Designing a minibinder for a YbjN domain-containing protein

The starting design is an 88-residue helical minibinder that lies across the strands and neighbouring loops of a YbjN domain-containing protein from Gammaproteobacteria. All structures and binding effects described here are computed predictions, not measurements.

Target sequence: MTYHNQEFIRPHHVSVRTMLEANGIVYLEEVGSPSAFLFEVPATNGNLSVAIRVVPIAGEVIVYSGLHIMLNRDKHELILQAIAWINTGLRRSCFELDQDRGQLVCRTTLWTGEEAPSKSALEELLRCNLDTADHYQGVFCDIVENGLEVREAVTGRQHTAGLEIS

Starting binder: MSELEKLKAILEDPSSSDEEKEEALERIREIIEENKDNEEMLLKIFRLLLMVMQYNPRDSEPGKKAEKLLRLILSYNPAIAHFPYRPH

The two are predicted to dock like this:
């Protein structure tokens, strides 16, 4: 029994791979089910564990950044309140808490339809996700580690960050 | 200082030789085998290995070994590939 040498890889997956290579990002690649790219990014306020998931049947490319903030269960209610405040100010991304794993995640979705997205659309998707995740991981750290009140942590950093976040 | 922190220091030091990195990665392989059921430890190692891939060319021996170890972790706990998200 021999394998066929021809494998079909969805154009959306190829577009993401091409964008990552062009930006010098080294990644672990999952082809098929799941179709994803995994890598770590050092950012200003901490490292981010990034997954880019390719869902061609749905016409979507999704970026997830996992924050490296350690959360005991007693912090979950506080973090959920912070998420509610933060999400009302976001246009494209949202924060989620996986309560089973204690994992904060920033998710950003690009709907592409059947055609593979352009390199520039993918770069913007990734940049938006990483910038949002990095900015707010500082806010979450202020709340969890430094005891800052949720409203003050969120509004204080928004004033410092300027006006791109409503 | 934990053994994993010492190995991390070697892998993140740009002055480490490929041989030193490969020795550290071989010790990491042993730690993976000792911790097959410890999702928290495997995830820490998974993140470290992704950083090793950032600093070493994919065709280099340390880069190739790091990728092999990432696949080994996934063979023991596939859910780690979905770490930052839940599958639909």

Binder helix 3 rests on target V26, L28 and L38 through E40, while helix 4 covers target L28. Helix 5 and the following loop reach target A51, Y64 and Q103. Each design is compared with the incumbent, the best design up to that point.

The first design carries P84F. The binder's P84, in helix 5, sits against target A51, Y64 and G66. Following this edit, the binder is predicted to bind much more strongly, and it becomes the incumbent. F84 lies on target L38 and S49, and binder Y85 also reaches L38. Binder M51 and H82 gain target P42 and R101, respectively, although R71 loses its salt bridge to target E30. The phenyl ring probably covers the strand surface more fully than proline can.

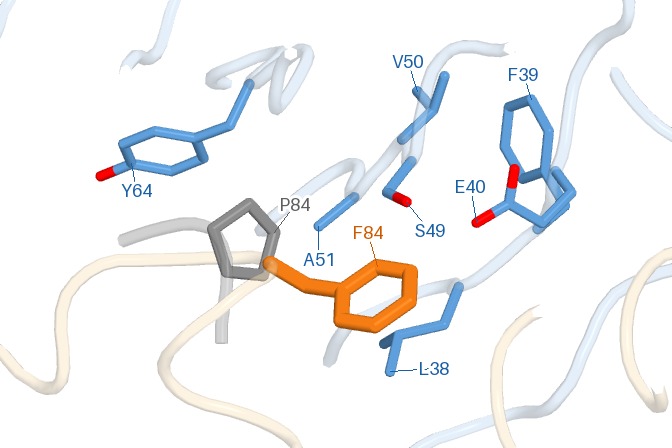
P84F near target L38, S49 and A51, with the old side chain gray, the new one orange and target residues blue. Each close-up shows one of several predicted models, with close polar atoms joined by dashes; the text counts only contacts that most of the models share.

Next comes F46L/A79F/F83Q. In helix 3, F46 touches target L28 and L38; in helix 5, A79 grazes target R101 and F83 rests on R101 and Q103. The combination is classed as strongly affinity-reducing in the prediction. L46 only brushes L38, F79 finds no lasting partner, and Q83 hydrogen-bonds to R101. Losing aromatic packing at 46 and 83 may cost more than that bond returns, though the edits cannot be separated.

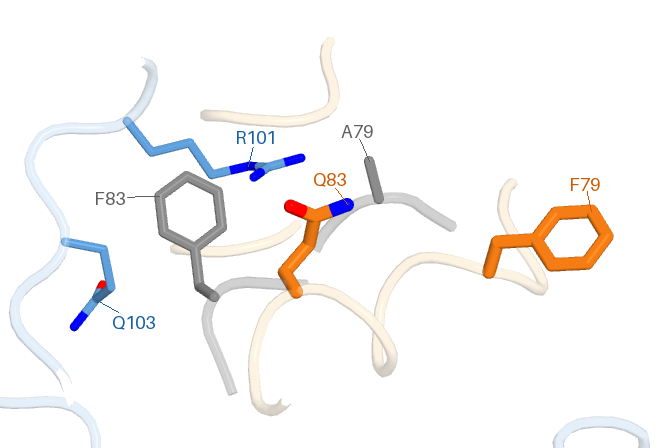
F83Q and A79F beside target R101 and Q103.

In M51E/R58Q/L74Y, the original M51 lies on target E40 and P42, loop residue R58 hydrogen-bonds to the backbone of target Y27, and L74 skims target L28 and E30. When introduced into the incumbent, these edits are predicted to impair binding. Q58 keeps the backbone bond, and Y74 packs on L28 and E30 and hydrogen-bonds to the latter. E51, however, puts a negative charge beside target E40. Repulsion is a plausible cause, although that edit is not tested alone.

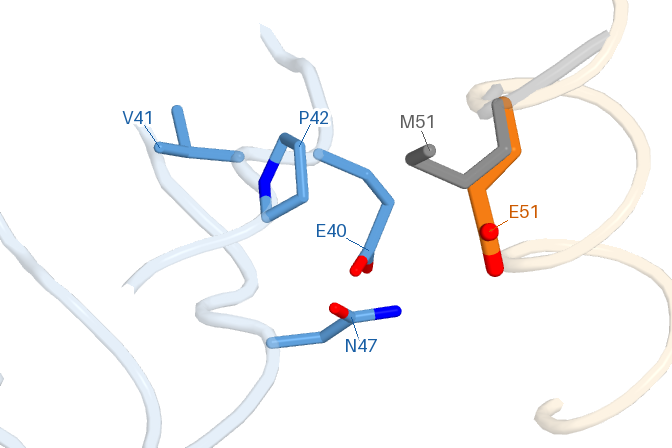
M51E with target E40, V41, P42 and N47.

F83Y adds a hydroxyl to the binder ring that rests on target R101 and Q103. From what the model says, it likely has no effect on binding, and the incumbent stays. Y83 touches the same residues, which suggests that the ring does the work and the hydroxyl is merely tolerated.

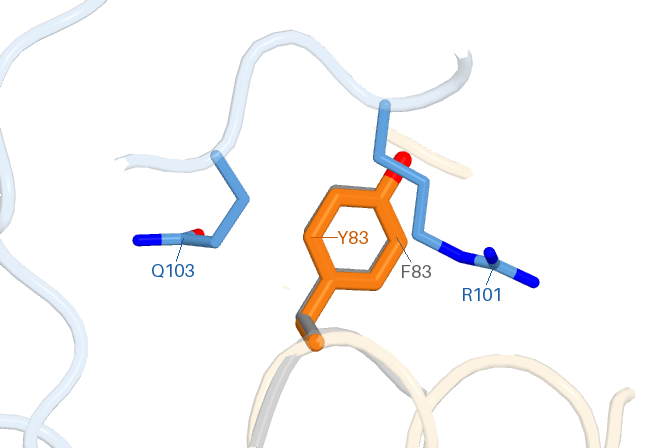
F83Y against target R101 and Q103.

The next design is E67N/R71F/F84G. Binder E67 and R71 both touch target L28, R71 also hydrogen-bonds to the backbone of target E29, and F84 covers target L38 and S49. With these edits, predicted affinity falls sharply. The model finds no reliable bound arrangement, so new contacts cannot be read. Glycine removes the ring at 84 and tends to loosen helices, but the helix 4 edits may also contribute.

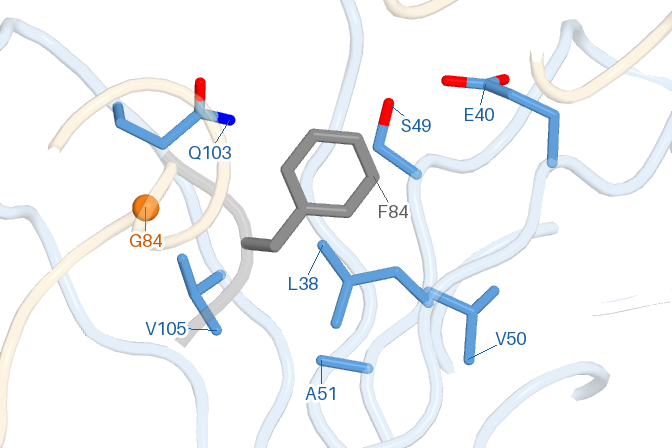
F84G laid onto the earlier design's pose, near target L38, S49 and A51.

L70W/F83K/F84E replaces the binder leucine on target L28 and the adjacent rings on target R101/Q103 and L38/S49. Following these edits, the binder is expected to bind far more weakly, and its placement is uncertain. Lysine would bring like charge toward R101, glutamate would put charge against greasy L38, and tryptophan might crowd L28. Any of these could be responsible.

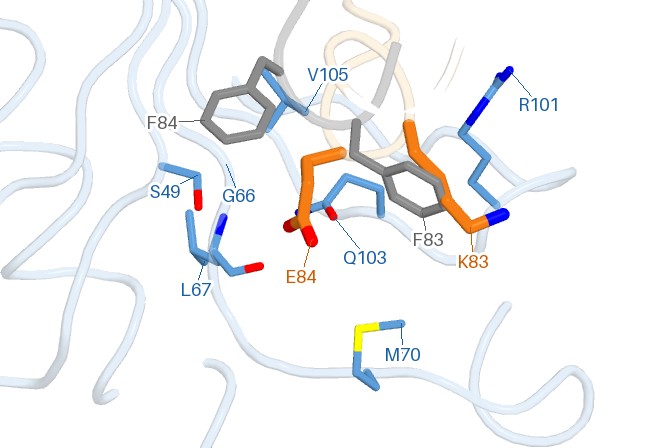
F84E and F83K laid onto the earlier design's pose, near target S49, R101 and Q103.

R71Y changes the helix 4 arginine that leans on target L28 and bonds to the E29 backbone. The predicted classification is affinity-neutral, and the edit is not kept. Y71 reproduces both interactions, so a positive charge appears unnecessary here, even with acidic target residues nearby.

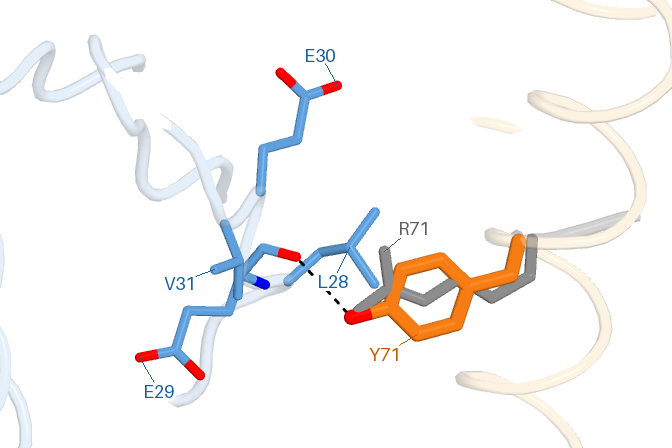
R71Y beside target L28, E29 and E30.

L74N alters a helix 4 residue that makes only glancing contact with target L28 and E30. Introduced into the incumbent, it weakens modelled binding. N74 is just as peripheral. Elsewhere, binder R86 gains a salt bridge to target E96, while Q54 and H82 lose their packing on target V26 and R101. The local contacts do not explain the result; asparagine's poorer fit to a helix may play a part.

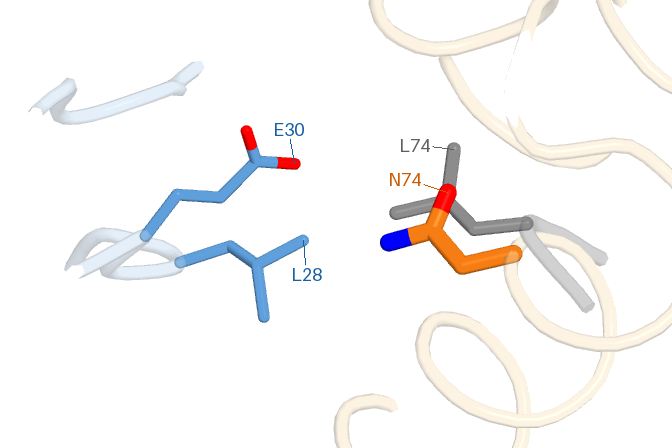
L74N near target L28 and E30.

In F46K/R58V/L70Y, the outgoing F46 and L70 share target L28, F46 also touches L38, and R58 bonds to the target Y27 backbone. According to the model, the combination likely diminishes binding greatly. No dependable pose emerges. Lysine would place a charge on a hydrophobic patch, valine has no side-chain hydrogen-bond donor, and tyrosine adds bulk, but their shares of the loss are unknown.

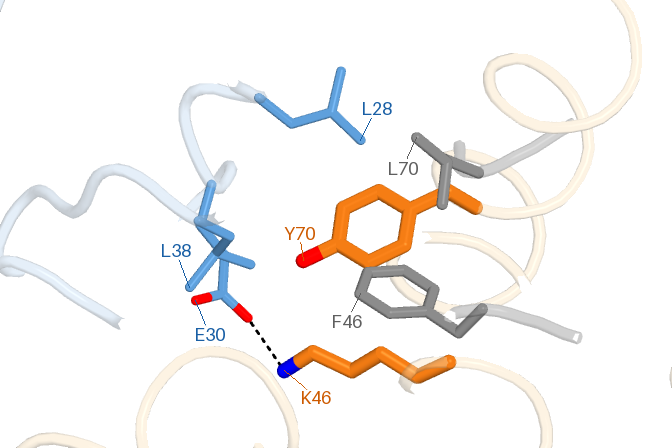
L70Y and F46K with target L28, E30 and L38.

The following design is L48A/F83Y/R86P. Binder L48 has no persistent target contact, F83 rests on target R101 and Q103, and R86 now touches target Y64 and makes a backbone hydrogen bond with target R53. Through these edits predicted affinity rises, and this design becomes the incumbent. A48 stays out of the interface, Y83 keeps the ring's contacts, and P86 packs on Y64 without the hydrogen bond. Since F83Y alone is neutral, the gain probably involves the other edits. Proline might stiffen the loop in its bound shape, but the contacts do not settle this.

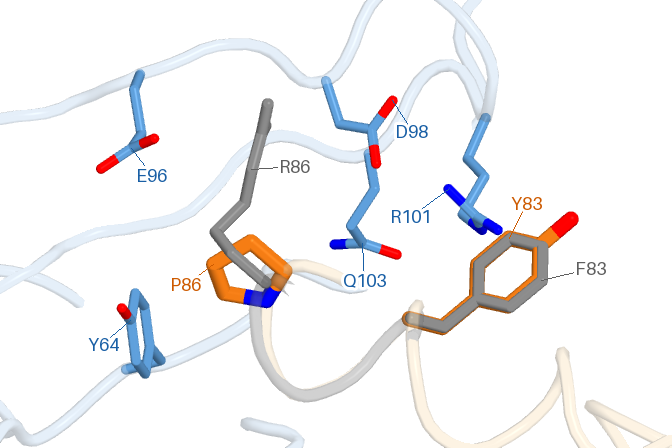
R86P and F83Y near target Y64, R101 and Q103.

R47Q changes a helix 3 arginine that lies against target E40 and H68 and hydrogen-bonds to S49 and Q103. Following this edit, the binder is predicted to bind about as strongly as before, so the incumbent stands. Q47 retains the packing and the S49 bond, suggesting that neither the charge nor the Q103 bond is essential.

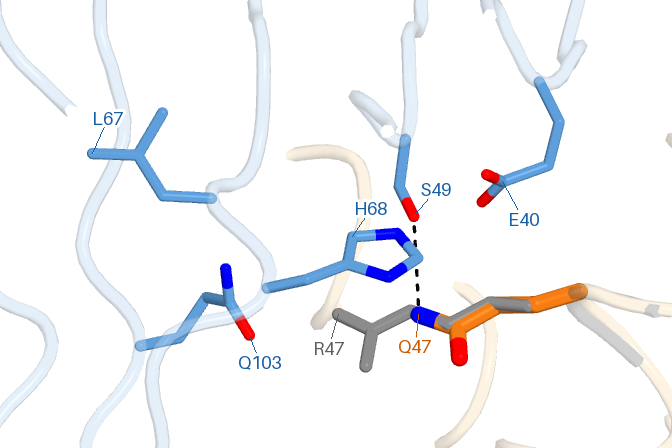
R47Q among target E40, S49, H68 and Q103.

V52A trims a helix 3 residue with no regular target contact. It is classed as affinity-neutral by the model and is not carried forward. A52 also stays clear of the target, which probably explains why its size matters little.

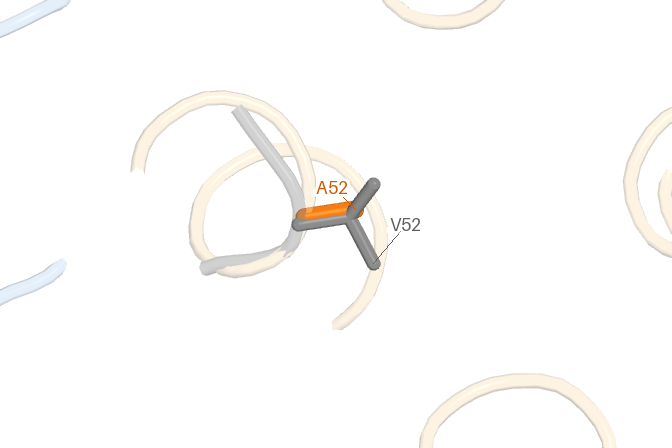
V52A, with no target residue close enough to be drawn.

In L50V/R58L/F84I, the incumbent's L50 sits on target F39 and E40, R58 packs and hydrogen-bonds at target Y27, and F84 covers target L38, S49 and V50. Introduced together, the edits severely impair predicted binding. The binder has no convincing placement. All the replacements are hydrophobic, so greasiness alone seems insufficient: the shorter, branched side chains at 50 and 84 may fit poorly, and leucine cannot supply arginine's hydrogen bond.

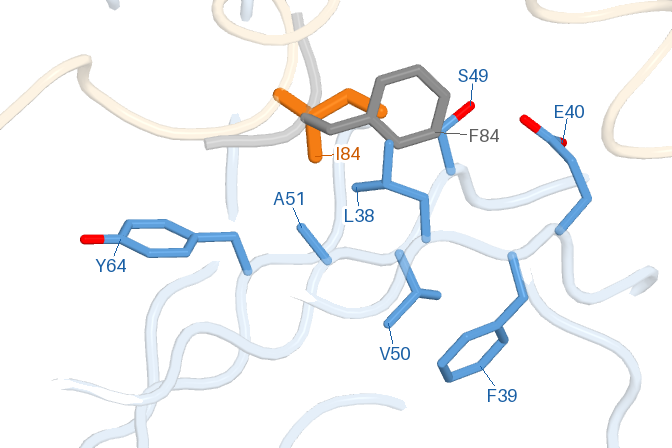
F84I near target L38, S49 and V50.

R47L replaces the binder arginine that contacts target E40, S49, H68 and Q103. From what the model says, it likely diminishes binding. L47 touches only E40, and binder H82 loses target R101. Given that glutamine is tolerated, a purely nonpolar side chain may be ill suited to these polar surroundings.

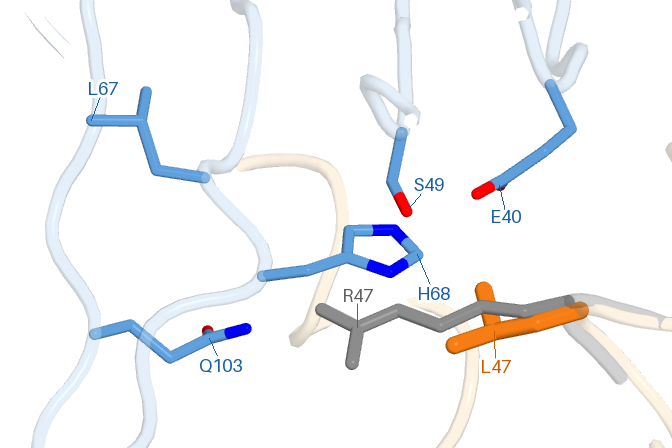
R47L with target E40, S49, H68 and Q103.

R47K puts lysine in place of that same arginine, with its packing on target E40 and H68 and bonds to S49 and Q103. Predicted affinity holds steady, and the incumbent remains. K47 touches only E40. Binder M51 gains target N47, while H82 and F84 lose target R101 and V50. Lysine gives up the same contacts at 47 as leucine yet fares better, so polarity near E40 probably matters more than any particular hydrogen bond.

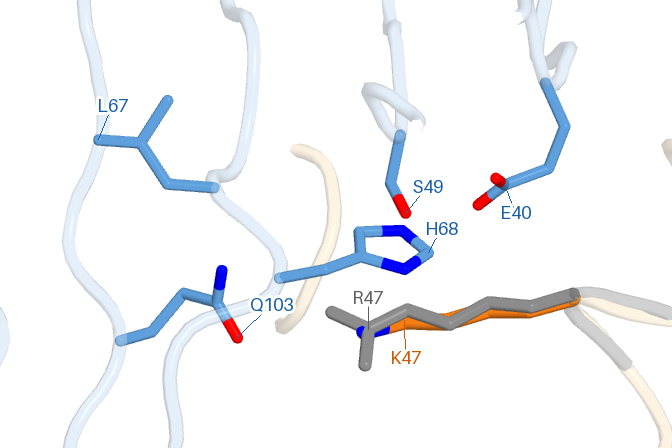
R47K alongside target E40, S49, H68 and Q103.

The best design overall is L48A/F83Y/P84F/R86P relative to the start. It has a confidently modelled interface and is predicted to bind far better than the starting binder.

Final binder: MSELEKLKAILEDPSSSDEEKEEALERIREIIEENKDNEEMLLKIFRALLMVMQYNPRDSEPGKKAEKLLRLILSYNPAIAHYFYPPH

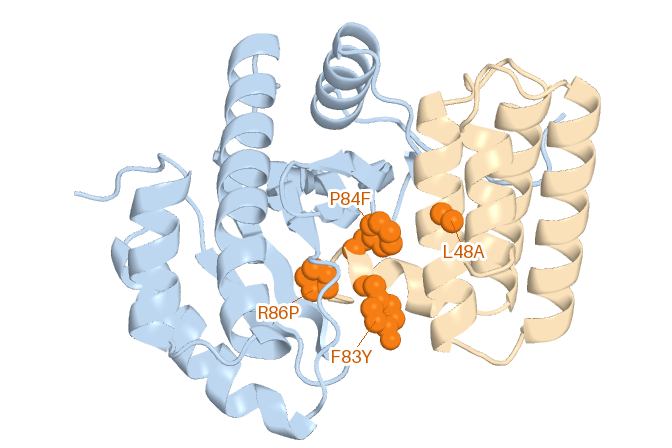
The final complex, with the target pale blue, the binder pale orange and side chains that differ from the start as orange spheres.

The predictions favor, most clearly, phenylalanine at binder position 84, covering target L38, S49 and V50. Position 47 suits a long polar side chain, whether arginine, lysine or glutamine, and fares worse with leucine. Position 83 accepts phenylalanine or tyrosine against target R101 and Q103, and position 71 accepts arginine or tyrosine at target L28 and E29. Leucine is preferred to asparagine at 74, and proline at 86 is favored as part of a combination with A48 and Y83.

On the weaker evidence of combined edits, the predictions also favor keeping binder F46, L50 and L70 over the target's L28 and L38–E40 surface, and a hydrogen-bond donor at 58 for the target Y27 backbone. They argue against shrinking or charging the rings at 46 and 84, or placing like charges beside target E40 and R101.